# Tuning a nanobody against a plasmid stabilization protein

The target is a plasmid stabilization protein from Bacillota: MKMEYEIIFSPRARKDFKKIDRETKTKVKEALKGILAVPPKGDIKKLKGFQGRFRLRVGYWRILYSLDRKIGELIVLEILPRKDAYK

The starting nanobody, numbered sequentially along its chain: QVKLQQSGGGLVQPGGSLRLSCAASESIEYIKAVGWYRQAPGNQRELVATIRSNGRTNYADSVKGRFTISRDNAKNTVYLQMNNLEPGDTAVYYCNLQLRPNLFSVTDYWGQGTQVTVSS

Predicted structure:
Amino acid sequence: MKMEYEIIFSPRARKDFKKIDRETKTKVKEALKGILAVPPKGDIKKLKGFQGRFRLRVGYWRILYSLDRKIGELIVLEILPRKDAYK
Amino acid sequence: QVKLQQSGGGLVQPGGSLRLSCAASESIEYIKAVGWYRQAPGNQRELVATIRSNGRTNYADSVKGRFTISRDNAKNTVYLQMNNLEPGDTAVYYCNLQLRPNLFSVTDYWGQGTQVTVSS
């Protein structure tokens, strides 16, 4: 069965995406397409404690996302720099 | 908060055409859906057309073949091209934008509405 997901940005992810430069935006879009490949491509890690939540690494950036197989949606929740950038 | 600014309505004769526009204050790329609804006096608001993040469209049976929804991500604008208009198309048309804050909820934003009147 082919996994077809619609990629959707949360309001937070939309704000995050707006702030990044054009080159990084392109890399993020390409990386997100990679998640939809069969098999999925990219530096993907399943997050502990949250069912259906994942982290995709794109250079110095992390993309947090959730999957719902029943409705076929991939929701990008946040686009973050390195962890220490927030403290 | 997304703001939606509508334009393009008016008075037209049967068989005529109009193009409605809805400009969003933020990017419409990767949103859940954008769409058009309409409400005539004394009626419930009804779906006219939607376009999803992957480009899939859906139309009410009453408008299939006559109306076309489209969008321009560079301008953050969604359009409804309405051809072969009939008096039954007379209504206030509302654009709608659906967001997904998380897996479990959908948030709707509505434009201010624009009047379309089809009259001889």
């Amino acid at each position: 069965m082919k996994m077809e997901y619609e990629i959707i940005f949360s309001p937070r992810a939309r704000k995050d995406f707006k702030k990044i430069d054009r080159e990084t935006k392109t890399k993020v879009k390409e990386a997100l397409k990679g998640i939809l490949a069969v098999p999925p491509k990219g530096d993907i890690k399943k997050l502990k404690g949250f069912q259906g939540r994942f982290r995709l690494r794109v250079g110095y950036w992390r993309i947090l996302y959730s999957l719902d197989r029943k409705i076929g949606e991939l929701i990008v929740l946040e686009i973050l720099p390195r962890k220490d950038a927030y403290k | 908060q997304v703001k939606l600014q509508q334009s393009g309505g008016g008075l037209v004769q049967p068989g005529g055409s109009l193009r409605l526009s809805c400009a969003a204050s933020e990017s419409i790329e990767y949103i859940k859906a954008v769409g058009w609804y309409r409400q005539a006096p004394g009626n419930q608001r009804e779906l006219v057309a939607t376009i999803r993040s992957n480009g899939r469209t859906n139309y009410a049976d009453s408008v299939k073949g006559r109306f076309t929804i489209s969008r321009d991500n560079a301008k953050n604008t969604v359009y409804l091209q309405m051809n072969n208009l009939e008096p039954g198309d007379t209504a206030v048309y509302y654009c709608n934008l659906q967001l997904r804050p998380n897996l479990f909820s959908v948030t709707d934003y509505w434009g201010q509405g624009t009047q379309v009147t089809v009259s001889s």

Every structure and change in binding described here is predicted by computation, not measured.

## Around the three binding loops

Is the binder weaker or stronger with S27K/P101A? In CDR1, the first binding loop, Ser27 hydrogen-bonds through its backbone to the target's Arg14, while Pro101 in CDR3 grazes the target's Ser10, Pro11 and Leu77. The prediction is much weaker, with no reliable bound structure. Lysine may be repelled by Arg14, or losing proline may loosen CDR3.

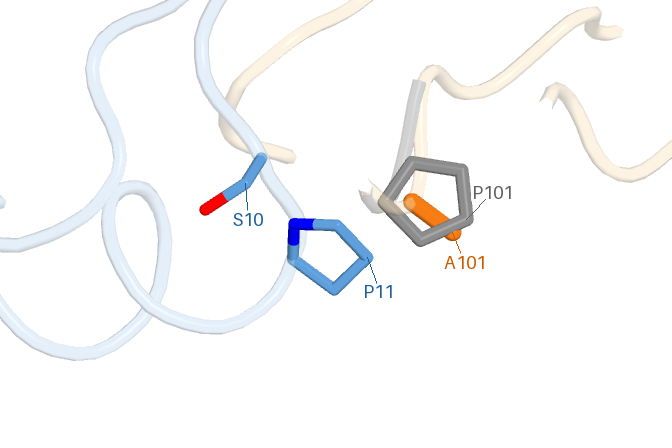
P101A overlaid on the earlier pose near the target's Ser10 and Pro11, with the old side chain gray, the new one orange and target residues blue. Dashes in these pictures mark polar contacts in a single prediction; the discussion ignores those that don't recur across predictions.

S27T/K32L binds about as well as the working design, which is still the starting sequence: true or false? Besides changing Ser27, it replaces Lys32, which rests on the target's Ile8 and forms a salt bridge with Glu73. False: predicted binding is far worse, and the model cannot place the binder convincingly. Leucine cannot supply that salt bridge, which may be part of the cost.

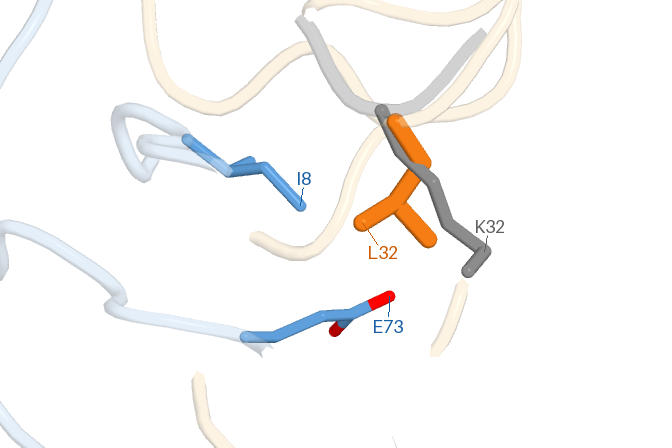
K32L overlaid on the earlier pose, with the target's Ile8 and Glu73.

Should we worry about S27A/S53T? It pairs another Ser27 mutation with one at CDR2's Ser53, which lightly touches the target's Glu6, Ile7 and Ile8. Yes, binding is expected to fall sharply, and no dependable pose emerges. The contacts don't explain why, since alanine retains the backbone that Ser27 bonds with.

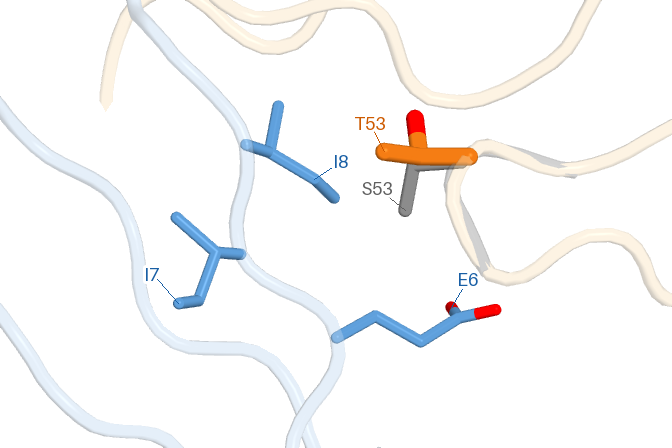
S53T overlaid on the earlier pose, beside the target's Glu6, Ile7 and Ile8.

Would L99G/R100Y outperform the working design? In CDR3, Leu99 brushes the target's Pro11 and Arg14, while Arg100 lies against Ile8, Glu73 and Ile75 and pairs its charge with Glu73. No, it is predicted to fall far short, without a credible complex. Glycine may make the loop too flexible, and tyrosine gives up the positive charge.

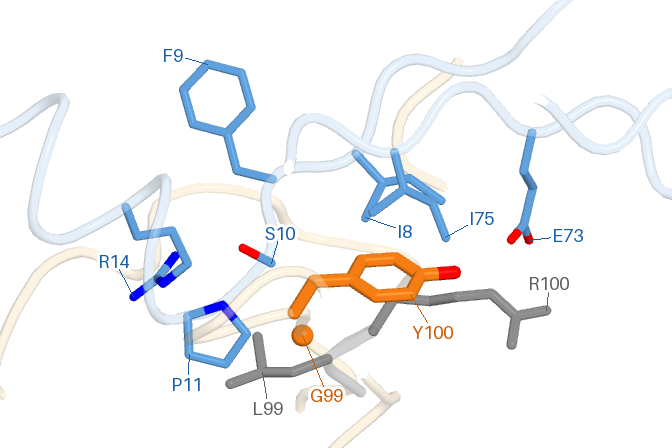
L99G/R100Y overlaid on the earlier pose, with target residues including Pro11, Arg14 and Glu73.

Does S53V/L103H weaken or strengthen binding? Ser53 sits at the fringe of the contact, and the binder's Leu103 leans on the target's Ser66 and Ile75. Modelled binding weakens greatly, leaving the pose uncertain. Valine removes a hydroxyl and histidine puts a polar ring by a greasy patch; either could be responsible.

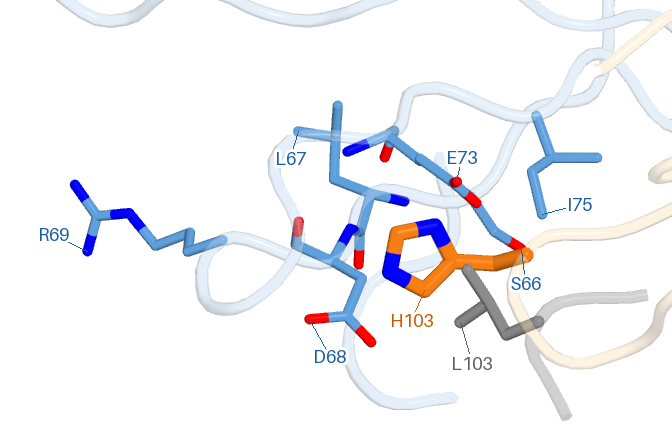
L103H overlaid on the earlier pose, near the target's Ser66, Asp68 and Ile75.

Is it true that E29N/N102W roughly matches the working design? The binder's Glu29 forms a salt bridge with the target's Lys29, and Asn102 only skims the target's Ile75. No, the prediction is far poorer, with no trustworthy docking. Neutralizing Glu29 forfeits a charge pair, and tryptophan may be too bulky for its spot.

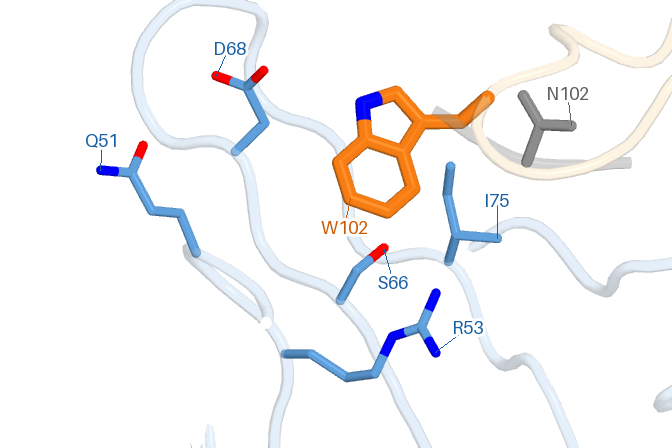
N102W with nearby target residues, including Gln51, Asp68 and Ile75.

## The target's strand from Glu6 to Phe9

Might Y30L/R100K wreck binding? The binder's Tyr30 nestles against the target's Ile7, Ile8, Phe9 and Lys29, and its backbone hydrogen-bonds to that of Phe9. Arg100 is a partner of the target's Glu73. Yes, a steep loss is predicted, and the binder finds no clear position. Lysine preserves the charge, so suspicion falls on losing the aromatic ring, though this pair cannot prove it.

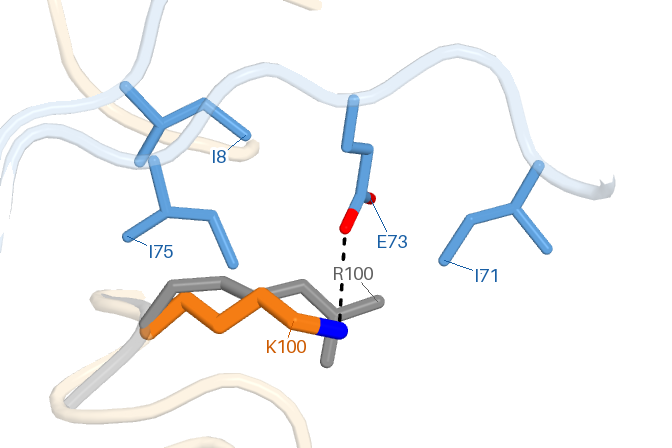
R100K with the target's Ile8, Ile71, Glu73 and Ile75.

True or false: I28T/Y30W beats the working design? Ile28 has only a glancing contact with the target's Arg14, while Tyr30 lies along the strand. False: it is predicted to do much worse, with no convincing pose. Tryptophan is aromatic but may be too large, and threonine could disturb the loop's shape.

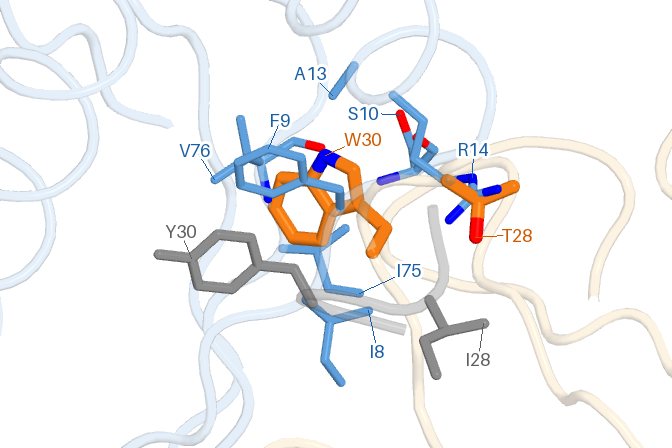
I28T/Y30W overlaid on the earlier pose, with target residues including Ile8, Phe9 and Arg14.

Weaker or stronger with S27A/S53R? These are the binder's serines beside the target's Arg14 and Glu6, respectively. Much weaker, the model says, and it offers no firm complex. Arginine could in principle pair with Glu6, but any such benefit fails to rescue this variant.

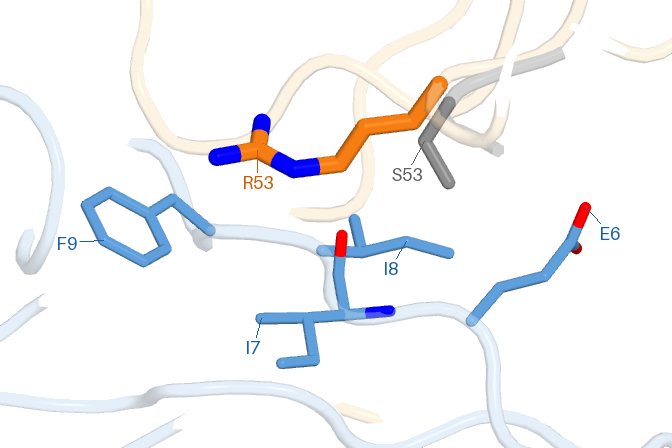
S53R overlaid on the earlier pose, along the target's Glu6 to Phe9.

Does S27A/S53D, at the same two serines, bind about as well as the working design? No, predicted binding is far worse and the pose unresolved. Aspartate might repel the target's Glu6. Yet threonine, arginine and aspartate have all fared badly alongside S27A, so the shared mutation could be the cause.

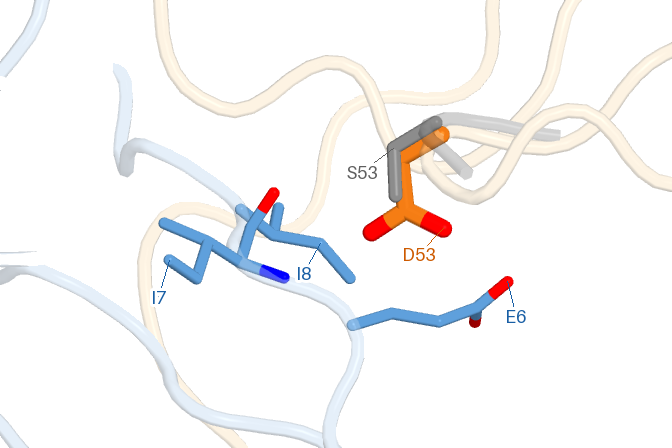
S53D overlaid on the earlier pose, near the target's Glu6, Ile7 and Ile8.

Is Y30I/R52Y cause for concern? It replaces Tyr30 on the strand and CDR2's Arg52, which presses against the target's Glu6 in a salt bridge. Yes, computed binding drops heavily, with no reliable placement. Losing both a flat ring and a charge pair plausibly loosens the hold on this strand.

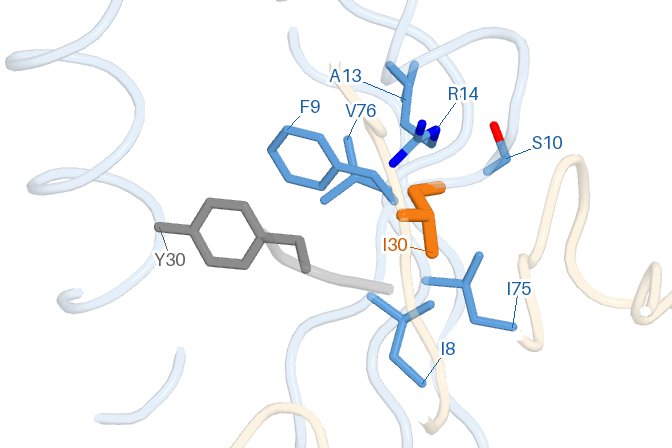
Y30I overlaid on the earlier pose, with target residues including Ile8 and Phe9.

Would Y30T/I31D come out ahead? Next to Tyr30 and its strand contacts, the binder's Ile31 just reaches the target's Ile8 and Arg14. No, it is predicted to trail far behind, without a well-defined complex. Two small polar side chains probably cover this hydrophobic surface poorly.

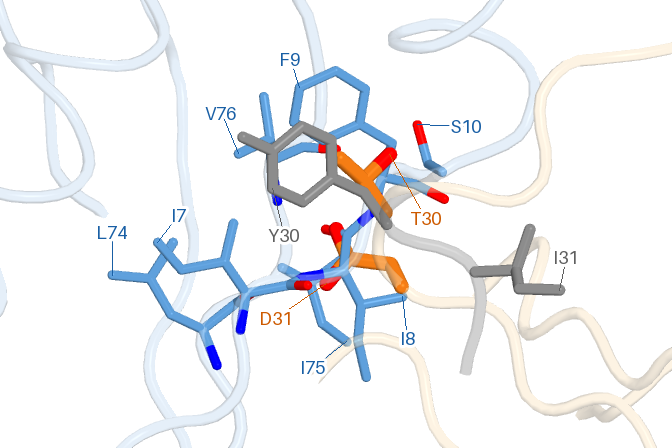
Y30T/I31D overlaid on the earlier pose, with target residues including Ile7, Ile8 and Phe9.

Is binding weaker or stronger with Y30F/N54S? Tyr30 lies on the strand, and CDR2's Asn54 touches and hydrogen-bonds to the target's Glu6. It is predicted to be stronger, and this variant becomes the working design.

Phe30 keeps the tyrosine's packing and its backbone bond to Phe9, so the hydroxyl appears dispensable. Ser54 bonds to Glu6 through both side chain and backbone, and the backbone of Ser53 joins in. The smaller residue may let CDR2 cup the carboxylate more closely, though neither mutation can be credited alone.

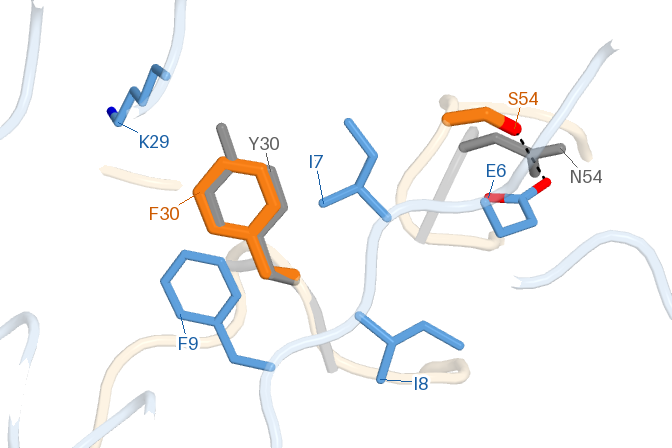
Y30F/N54S with the target's Glu6, Ile7, Ile8, Phe9 and Lys29.

## CDR3 and the neighbouring loops

True or false: L99D/R100K binds about as well as the new working design? Here Leu99 hardly touches the target's Arg14, while Arg100 rests on Ile8 and forms a salt bridge with Glu73. False: it is predicted to bind better, and both mutations are carried forward.

Asp99 sits against the target's Pro11 and forms a salt bridge with Arg14, which the binder's Glu26 now also leans on. Lys100 trades the arginine's contacts for one with Ile75, and Ser27 loses its backbone bond to Arg14. Giving Arg14 another acidic partner probably outweighs those losses. The result also fits Y30L being the main trouble in the earlier R100K variant.

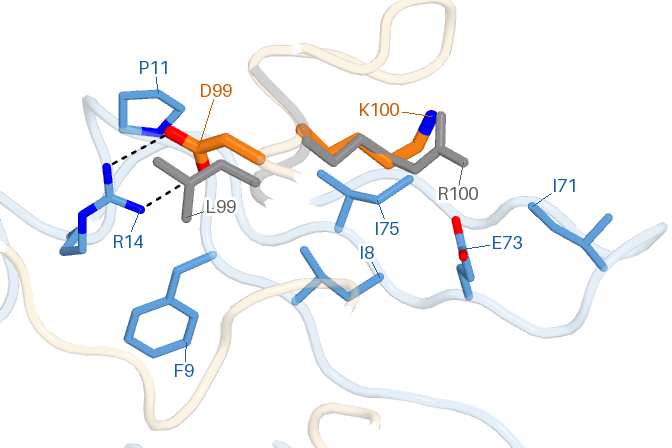
L99D/R100K with target residues including Pro11, Arg14, Glu73 and Ile75.

Should V34L/L103I worry us? The binder's Val34 makes no lasting target contact, and Leu103 now rests on the target's Asp68. No, predicted binding is about the same, and the working design stays. Leu34 remains out of contact, Ile103 settles on the target's Ile75, and Pro101 stops packing against the target's Pro11. These conservative swaps seem to exchange contacts of similar value.

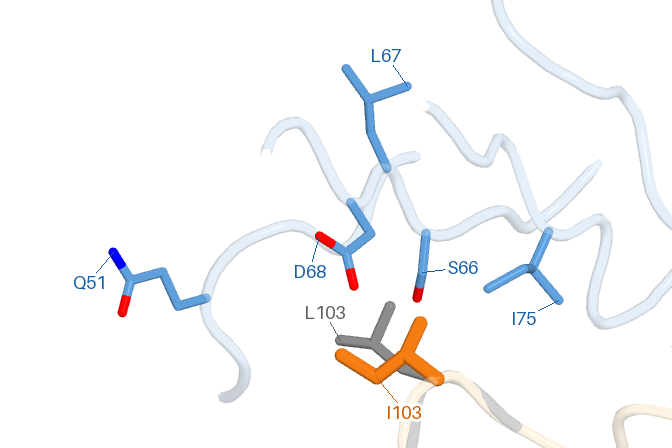
L103I with target residues including Ser66, Asp68 and Ile75.

Would F30L/S54N outperform the working design? Phe30 contacts the target's Ile7, Ile8, Phe9 and Lys29, and Ser54 hydrogen-bonds to Glu6. No, it is expected to bind far worse.

Leu30 keeps the backbone bond but packs only against Phe9. Asn54 touches Glu6 without bonding to it, and the binder's Ser53 backbone bond and Arg56 salt bridge to Glu6 also disappear. Lys100 gains contact with the target's Glu73, apparently too little to offset a poorer fit along the strand.

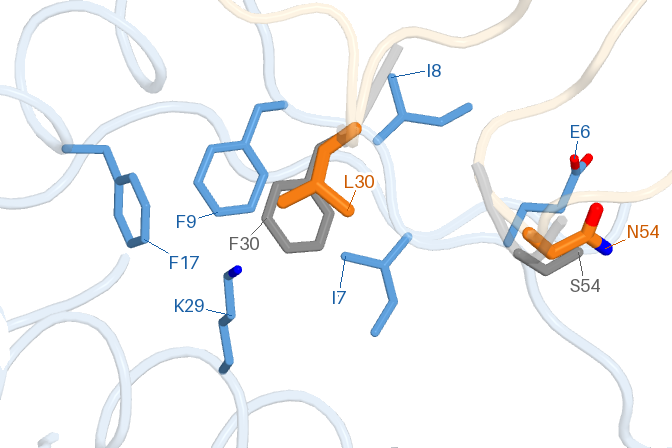
F30L/S54N with target residues including Glu6, Ile8, Phe9 and Lys29.

Weaker or stronger with S27N/K100Y? Ser27 now only grazes the target's Arg14, and Lys100 lies on Ile75. The prediction is weaker, so the variant is set aside.

Asn27 remains marginal. Tyr100 covers the target's Ile8, Glu73 and Ile75 and hydrogen-bonds to Glu73, while Leu103 reaches the target's Leu77. However, Glu26 no longer packs against Arg14, nor Pro101 against Pro11. The ring may win local contacts at the expense of the fit on the target's helix, though S27N could contribute.

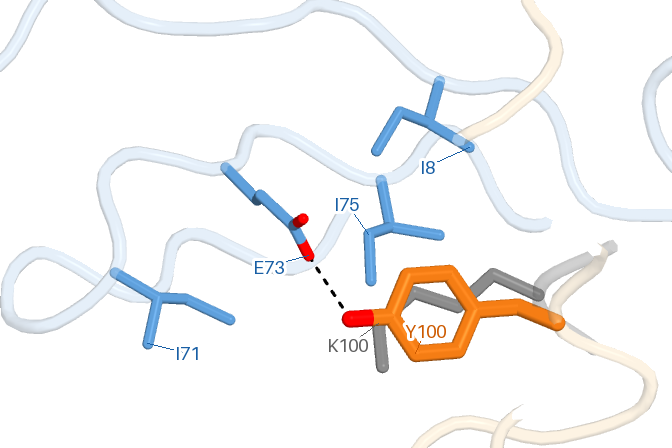
K100Y with the target's Ile8, Ile71, Glu73 and Ile75.

Is D99N/F104I about equal to the working design? Asp99 touches the target's Pro11 and pairs with Arg14, while the binder's Phe104 has no persistent target contact. No, its computed binding is far worse, and it is not kept.

Asn99 merely brushes the target's Phe9, Pro11 and Arg14, and Pro101 loses its packing on Pro11, although Lys100 gains a salt bridge with the target's Glu73. Asparagine resembles aspartate in shape, which points to the missing charge. Ile104 stays off the target but could alter how the loop folds.

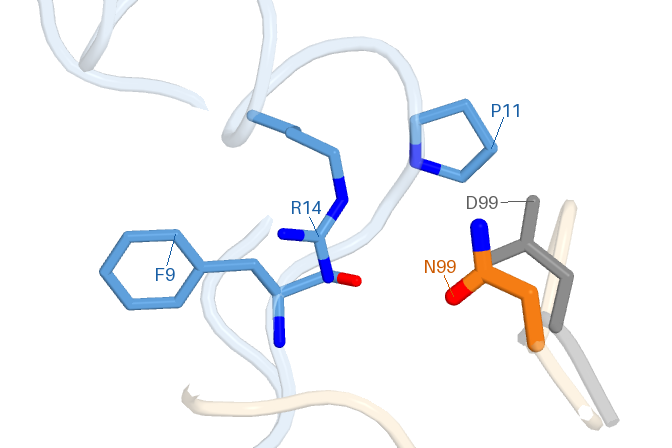
D99N with the target's Phe9, Pro11 and Arg14.

## What this target wants

The best design carries Y30F/N54S/L99D/R100K. It has a confidently modelled interface and is predicted to bind far better than the starting nanobody.

Its sequence is: QVKLQQSGGGLVQPGGSLRLSCAASESIEFIKAVGWYRQAPGNQRELVATIRSSGRTNYADSVKGRFTISRDNAKNTVYLQMNNLEPGDTAVYYCNLQDKPNLFSVTDYWGQGTQVTVSS

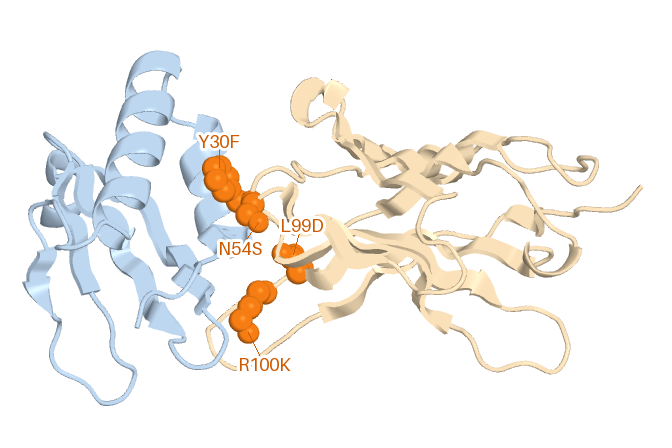
The whole final complex, with the target pale blue, the binder pale orange and side chains that differ from the start as orange spheres.

The predictions favor a phenylalanine-sized ring at binder position 30, lying against the target's Ile7 to Phe9 and Lys29 while its backbone bonds to Phe9. In CDR2 they favor small hydrogen-bonding serines at 53 and 54, flanked by Arg52 and Arg56, all gathered around the target's Glu6.

Elsewhere, the favored design matches charges: Asp99 and Glu26 with the target's Arg14, Glu29 with its Lys29, and Lys32 with its Glu73. In CDR3, Lys100 and Pro101 rest on the target's Ile75 and Pro11, and position 103 appears to accept leucine or isoleucine.

The predictions argue against non-aromatic or oversized residues at 30, tyrosine at 100, replacing Ser27 or Ser53, and neutralizing the charged partners, including Asp99. Because every variant changes two residues, these preferences are inferences from pairs of mutations.